# Interface swaps in an antibody Fv against a bacterial ATPase

The target is a bacterial ATPase: MNNTELSHLILSDHSRIEAAISTGAAWEVWFQVEFLMLLRAAHLGVAREVPYPPPNQALHLDVLARHNVESYAIEVKVESATNAGNKLLAETRKDIEKIAKYTEPVDARWVVSLAYSDVAKHSLRGFTVQNNGHAIYHESGAIGCMIVTV

The starting Fv, with heavy (HC) and light (LC) chains each numbered sequentially: VH: QVQLQQSGPRLVRPSQTLSLTCAISGDSVSNSDAGWSWIRQSPSRGLEWLGRTVYRGSWYDDYAVSVKSRITVNPDTSRNQFTLQLNSVTPEDTALYYCARSNVAPGSKGVYFDYWGQGTLVTVSS VL: QSALTQPASVSGSPGQSITISCTGTSSQIRALESVSWYQQHPDKAPKVLLYELSKRPSGVSSRFSGSKSGNTASLTISGLQAEDQADYHCSSNFIYLGVVFGGGTKLTVL

Predicted complex (target, then binder):
């Protein structure tokens, strides 16, 4: 699996994501589960909340995904009431710094950032343009998805 | 055929603002697959990317950390050009300045500069 | 310190093959997958020779080739010619750092 395939997998679910957002609550927590289900439906093995290697064993990786002989370390950040607008990119930058500390051998280190507001989508798009070759950005419906490969 | 033609002063006094212009022919400054950069070259530092502007539905700027507090790159769509503005110059800003086009199309793996201006040697001295 | 390091000079005789290295010093090893190379003759602007490690723009001789091993990208010039005498620069794009150039390598053809 590559980053474009991961983006399309997530965005194939945009209608359910939009529906979850429209409830007004806790869609970040819901998406943590939904994302695992999307990965499993795509025939990936998944582990959640995986400890980082020493000396960072207090940190936990959101998802470790496996497909055949390949493995992917994934951190996920979604826009929420506490991470609204420009704050989403700021929190995403923290995940970029965090996942760089996941030094176990993997085939990819991905930071996934999901936005629904115009302000947040604009900031993710800008980050992607500014970091060409390291980030991709796609939209479906109201949902914007940036994936940074670290 | 894309061509980049530079203009601007060759001598600037310390503490003043260095301003250079790059006129574009054969492409548009608003081409969303292109980035418009300034790069300088000196014997002590070699080639140094300073910053760029990119149009992707909006204008996005990206500046090197070393000059970020002093630099502005401005597009001008009516004249099909872009400018460098470097504030508070010192003799360490003496260099040969280039404008350049880069490919920033979605899906490209990296950034490379396919067209360059002719270069402008700028001296910063009193 | 640049995130990309090049030897200061390299020399060779006409007809030989030579290699110029570009070594990454950043933990962002993936940046070396998209290295570009530039040739610069005296008093002229740089000209792109290779991009995305090994791709040649139209009009660039197949004598120029690019490769990578670990954290080192390499430009190889086969069948060295007098007009190959120039400065050679590598470059790549890094997260947060932006575009970085190596220090440059002066090629002398003897």
């Amino acid at each position: 699996m590559n980053n474009t395939e991961l983006s399309h997998l997530i965005l194939s679910d945009h209608s359910r994501i939009e529906a979850a957002i429209s409830t007004g609550a806790a869609w970040e927590v819901w998406f943590q589960v939904e994302f695992l289900m999307l990965l499993r439906a795509a025939h990936l093995g998944v582990a959640r909340e995986v400890p980082y290697p020493p000396p960072n064993q207090a940190l936990h990786l959101d998802v470790l995904a496996r497909h055949n002989v390949e493995s992917y370390a994934i951190e996920v950040k979604v826009e929420s009431a506490t991470n609204a607008g420009n704050k989403l990119l700021a929190e995403t930058r923290k995940d970029i710094e965090k996942i760089a500390k996941y030094t176990e051998p993997v085939d990819a280190r991905w930071v996934v950032s999901l936005a629904y507001s115009d302000v947040a989508k604009h900031s993710l798009r800008g980050f992607t343009v500014q970091n060409n070759g390291h980030a991709i950005y796609h939209e479906s419906g109201a949902i914007g998805c940036m994936i940074v490969t670290v | 055929q894309v061509q980049l033609q530079q203009s601007g002063p060759r001598l600037v006094r310390p503490s003043q603002t260095l301003s250079l212009t790059c006129a574009i022919s054969g492409d548009s400054v608003s081409n969303s697959d292109a980035g418009w950069s300034w790069i300088r070259q000196s014997p002590s530092r070699g080639l140094e990317w300073l910053g760029r502007t990119v149009y992707r539905g909006s204008w996005y700027d990206d500046y090197a950390v070393s000059v970020k507090s002093r630099i502005t790159v401005n597009p001008d769509t009516s004249r099909n050009q872009f400018t460098l503005q470097l504030n508070s110059v010192t003799p360490e800003d003496t260099a040969l300045y280039y404008c350049a086009r880069s490919n920033v199309a979605p899906g490209s793996k990296g950034v490379y500069f396919d067209y360059w201006g002719q270069g402008t040697l700028v001296t910063v001295s009193s | 310190q640049s995130a990309l390091t090049q030897p200061a000079s390299v020399s060779g005789s006409p007809g030989q093959s030579i290699t110029i290295s570009c070594t990454g010093t950043s933990s962002q090893i993936r940046a070396l997958e998209s290295v570009s190379w530039y040739q610069q003759h005296p008093d002229k602007a740089p000209k792109v020779l290779l991009y995305e490690l090994s791709k040649r723009p139209s009009g660039v001789s197949s004598r120029f080739s690019g490769s990578k091993s670990g954290n080192t990208a390499s430009l190889t010039i086969s069948g060295l010619q007098a007009e190959d005498q120039a400065d050679y620069h590598c470059s790549s794009n890094f997260i947060y750092l932006g575009v970085v150039f190596g220090g440059g390598t002066k090629l002398t053809v003897l």

All structures and outcomes here come from computation, and none is an experimental measurement.

Step 1. HC R56S gives a predicted loss. In CDR-H2, the arginine rests against target V129, while the serine variant cannot be placed reliably. Arginine's long stem may cover this hydrophobic residue in a way serine cannot. The starting design remains the parent, the best so far, on which the next swap is made.

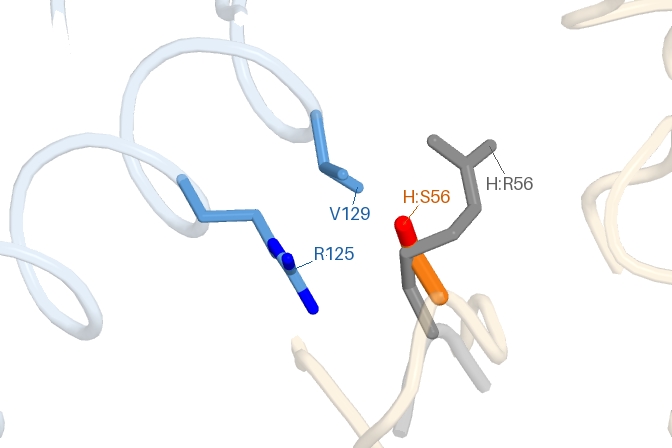
HC R56S near target R125 and V129, with the old side chain gray, the new one orange and target residues blue. Each close-up shows one of several predicted models, with close polar atoms joined by dashes; the discussion ignores those that don't recur across predictions.

Step 2. HC S108Q with LC A31N brings a large predicted loss. HC S108 hydrogen-bonds to target N132, and LC A31 only grazes target H134. Both replacements are bigger, but without a dependable pose neither can be singled out. The parent stays.

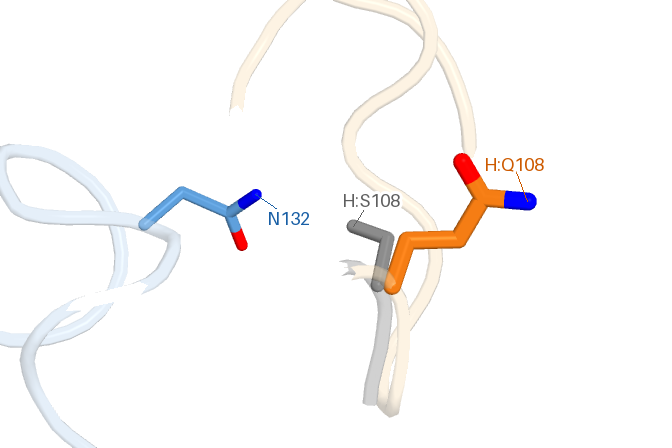
HC S108Q, overlaid on the parent's pose, beside target N132.

Step 3. HC V54I and LC I29R together yield a predicted gain. HC I54 keeps valine's contact with target V129. LC I29 has no lasting contact, whereas arginine hydrogen-bonds to the backbone of target A100 and lies against target R109, despite their like charges. Elsewhere, HC Y60 loses its hydrogen bond to target H122 and picks up target V129. Either swap could be responsible, and both enter the new parent.

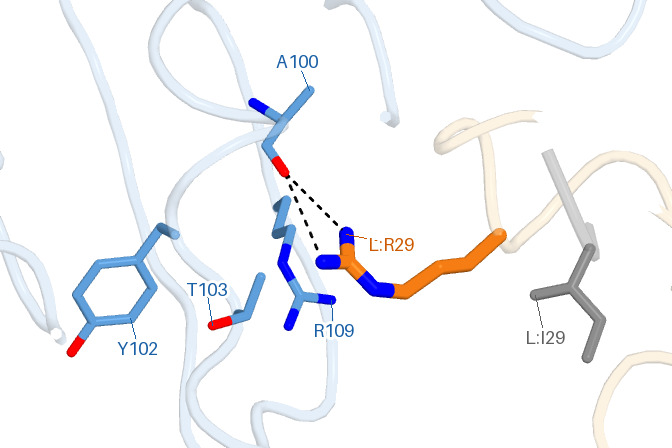
LC I29R among target A100, Y102, T103 and R109.

Step 4. Combining HC I54L with LC F94G produces a large predicted loss. The parent's HC I54 touches target V129 and its LC F94 skims target N131 and H134, but the variant's placement is uncertain. Leucine branches differently and glycine can loosen a loop, so either might contribute. Neither is kept.

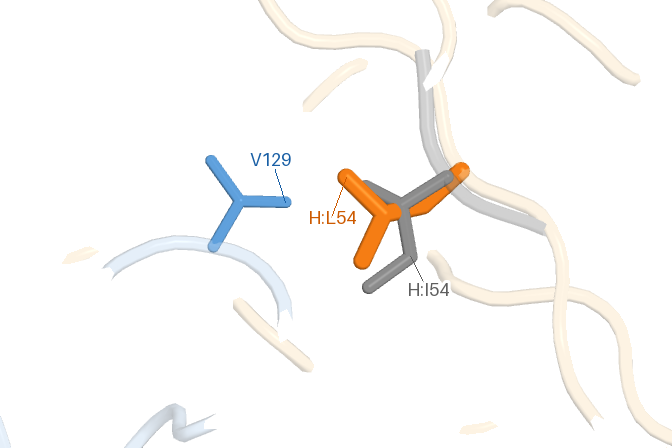
HC I54L, overlaid on the parent's pose, beside target V129.

Step 5. LC R29M is a predicted loss. Methionine removes the like-charge pairing with target R109, but also gives up that packing and the hydrogen bond to target A100's backbone. Arginine's contacts apparently outweigh any repulsion, and it stays.

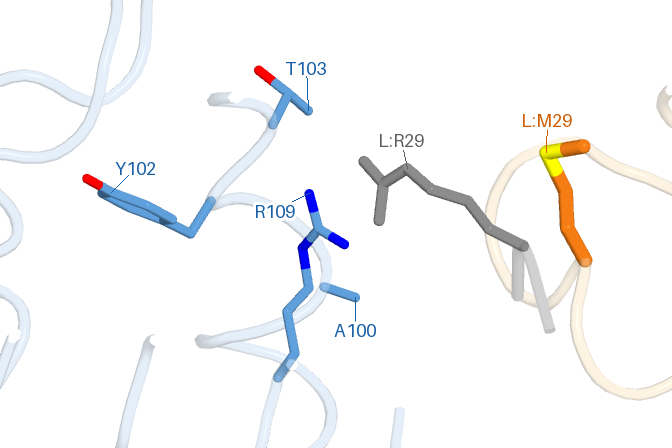
LC R29M with target A100, Y102, T103 and R109.

Step 6. With LC N93L comes a predicted gain. This CDR-L3 residue trades a hydrogen bond to target N132's backbone for packing against target N131, N132 and H134, while its own backbone still bonds to that histidine. LC R30 also gains hydrogen bonds to the backbone of target G133 and T149. Even a polar loop, it seems, can favor a well-fitting nonpolar neighbor. This variant becomes the parent.

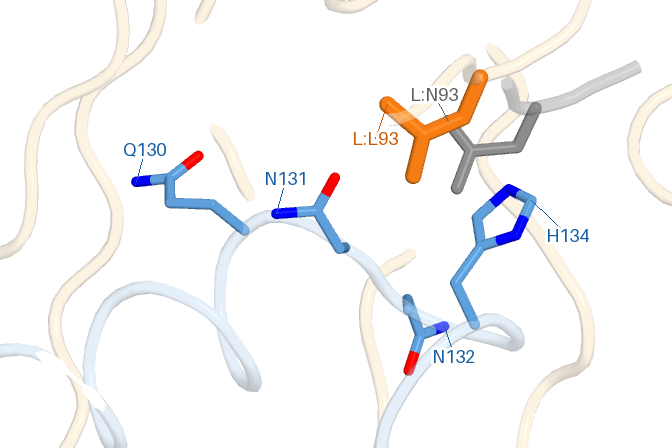
LC N93L beside target Q130, N131, N132 and H134.

Step 7. HC I54N leads to a predicted loss. Asparagine hydrogen-bonds to target Q130 but abandons isoleucine's contact with target V129. The new bond probably does not repay the lost hydrophobic packing, so isoleucine remains.

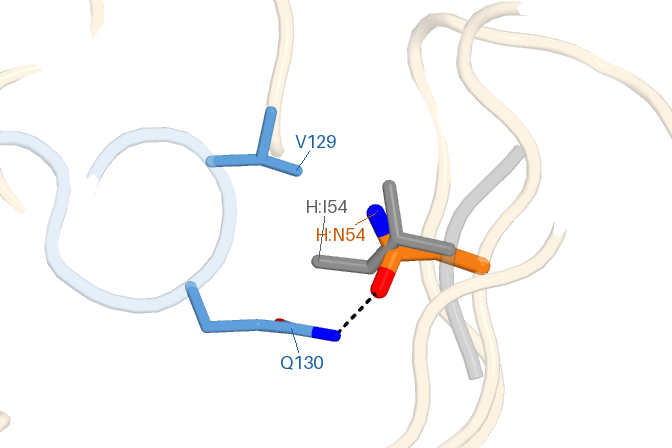
HC I54N next to target V129 and Q130.

Step 8. For HC R56L plus HC Y60W, the prediction is a large loss. HC R56 leans on target V129, and HC Y60 lies along the target helix at H122, R125, G126 and V129. Tryptophan may fit that surface poorly, but no trustworthy pose emerges and the swaps cannot be separated. Both are dropped.

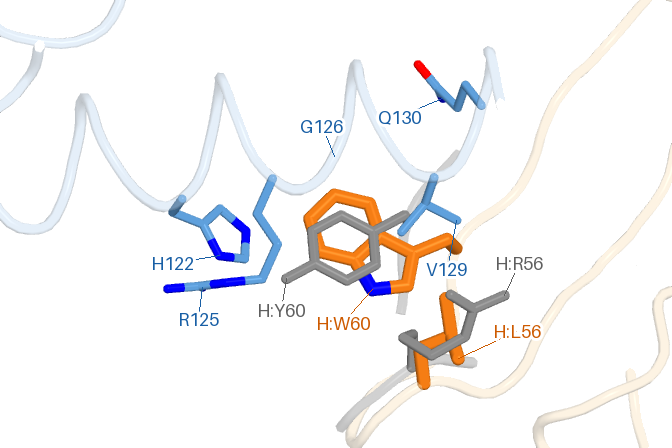
HC Y60W and R56L with target H122, R125, G126, V129 and Q130.

Step 9. HC S58D with LC L93F results in a large predicted loss. Aspartate turns a faint contact with target H122 into a hydrogen bond. Phenylalanine still meets target N131 and H134, but loses leucine's contact with target N132 and the backbone bond to the histidine. LC R30 also loses its bonds to target G133 and T149, suggesting that the ring displaces its neighbors. The parent is unchanged.

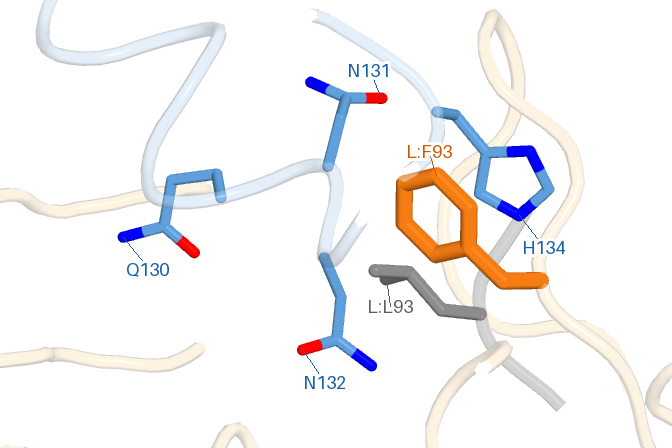
LC L93F near target Q130, N131, N132 and H134.

Step 10. Pairing HC I54V with LC L93R causes a large predicted loss. Valine preserves the contact with target V129. Arginine hydrogen-bonds to target Q130 and N131 but leaves target N132 and H134, and LC R30 loses the same bonds as in step 9. The changed contacts point toward the LC swap without isolating it. Neither carries forward.

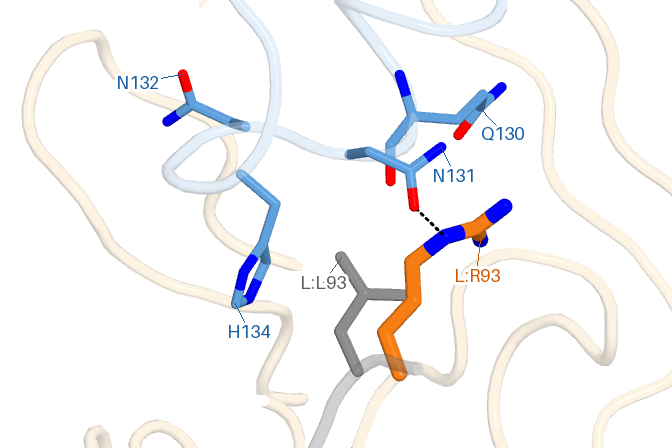
LC L93R with target Q130, N131, N132 and H134.

Step 11. HC I54Y alone gives a large predicted loss. Isoleucine sits against target V129, whereas the tyrosine variant has no reliable pose. The ring is plausibly too bulky for a site suited to a compact hydrophobic group. The parent stands.

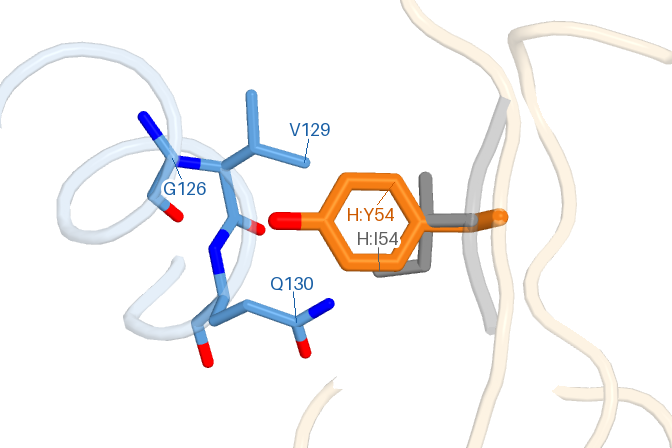
HC I54Y, overlaid on the parent's pose, near target G126, V129 and Q130.

Step 12. HC S108Y and LC L93Y amount to a large predicted loss. In the parent, the serine bonds to target N132 and the leucine nestles against the same loop. Two rings could crowd it, though the variant's position is too uncertain to tell. Both are discarded.

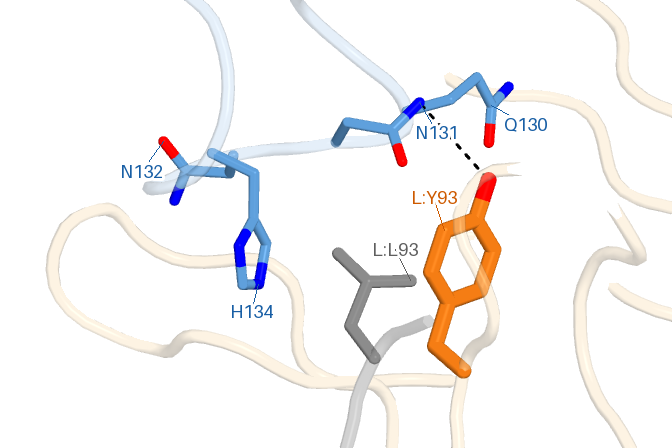
LC L93Y beside target Q130, N131, N132 and H134.

Step 13. HC V104S with LC Y96L makes a predicted gain. HC residue 104 stays peripheral, brushing target V129 instead of N132. LC Y96 only skims target R93, E97 and N131, whereas leucine settles against the target helix at R93, I96 and E97. HC G110 adds a backbone-to-backbone bond with target N132, and LC I95 reaches target V148. Closer nonpolar packing is a likely explanation, though the credit cannot be divided. Both swaps join the parent.

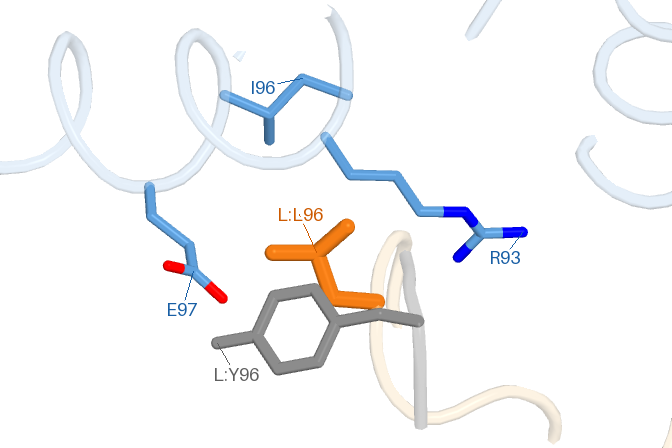
LC Y96L with target R93, I96 and E97.

Step 14. From HC R52Y and HC Y60N comes a large predicted loss. The new tyrosine bonds to the backbone of target V129 and Q130 but lacks arginine's bond to the glutamine side chain. Asparagine retains only target V129 from HC Y60's broad footprint. Reduced coverage of the helix probably matters, and the parent is retained.

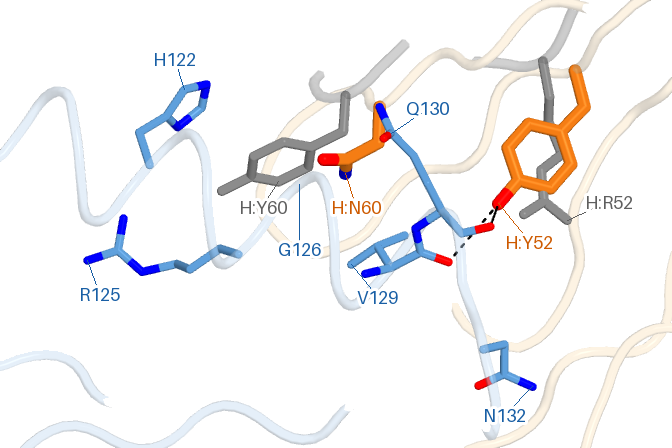
HC Y60N and R52Y with target H122, R125, G126, V129, Q130 and N132.

Step 15. LC L93Y plus LC L96Q is a large predicted loss. Glutamine hydrogen-bonds to target R93 and still contacts target I96. Tyrosine bonds to target Q130's backbone but leaves target H134, while HC S108 and G110 lose their bonds to target N132. The new polar contacts seem not to compensate for releasing this loop. Both leucines stay.

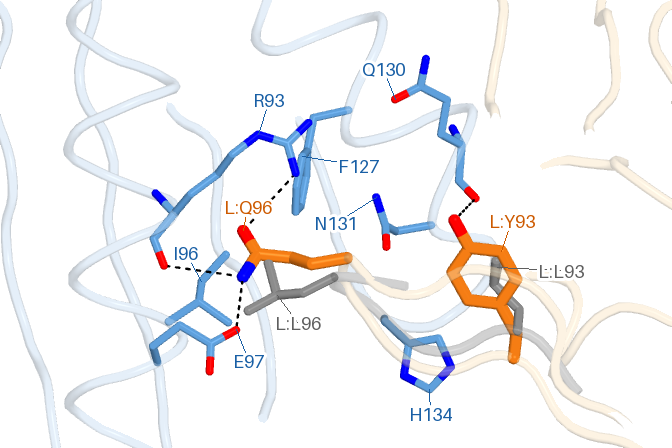
LC L96Q and L93Y among target R93, I96, E97, F127, Q130, N131 and H134.

Step 16. HC S58Y with HC S108Y shows a predicted loss. HC Y58 makes fuller contact with target H122 than serine does, but HC Y108 forfeits the hydrogen bond to target N132 and merely brushes the loop. LC R30 also loses its bond to target T149. The missing bonds may outweigh the added packing, and neither swap is kept.

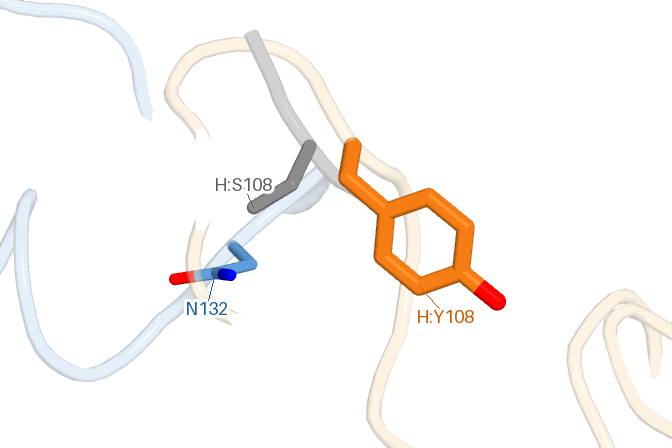
HC S108Y next to target N132.

The best design is the parent from step 13. It carries HC V54I and V104S with LC I29R, N93L and Y96L, for a large predicted gain over the start.

Its sequence is: VH: QVQLQQSGPRLVRPSQTLSLTCAISGDSVSNSDAGWSWIRQSPSRGLEWLGRTIYRGSWYDDYAVSVKSRITVNPDTSRNQFTLQLNSVTPEDTALYYCARSNSAPGSKGVYFDYWGQGTLVTVSS VL: QSALTQPASVSGSPGQSITISCTGTSSQRRALESVSWYQQHPDKAPKVLLYELSKRPSGVSSRFSGSKSGNTASLTISGLQAEDQADYHCSSLFILLGVVFGGGTKLTVL

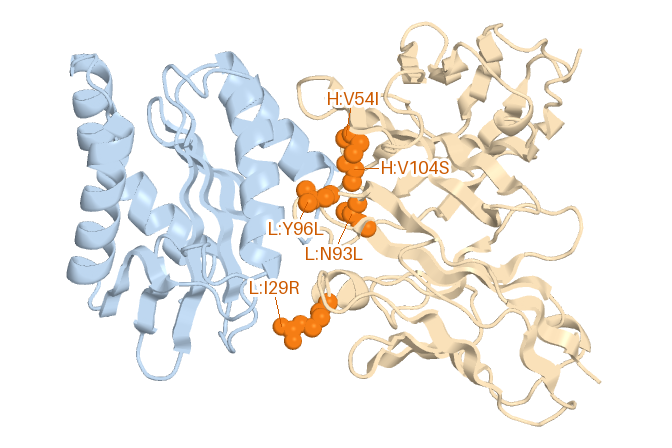
The whole final complex, with the target pale blue, the binder pale orange and side chains that differ from the start as orange spheres.

Along the target helix from H122 to Q130, the predictions favor a compact hydrophobic side chain at HC 54, the long arginine at HC 56 and the tyrosine ring at HC 60, with HC R52 hydrogen-bonding to target Q130. At the target loop from N131 to H134, they favor leucine at LC 93 and the small HC S108 and G110, which bond to target N132. Aliphatic LC I95 and L96 suit the patch around target I96. Arginine is preferred at LC 29, and LC R30 reaches the backbone of target G133 and T149.

Single swaps support the preferences at HC 54, HC 56, LC 29 and LC 93, while the rest depend on paired swaps or modelled contacts alone. The predictions disfavor polar or aromatic residues at HC 54 and a shorter side chain at HC 56. With less certainty, they also disfavor bulk at HC 108 and rings or arginine at LC 93. A new hydrogen bond tends to be a poor trade when it costs the fit against target V129 or the neighboring loop.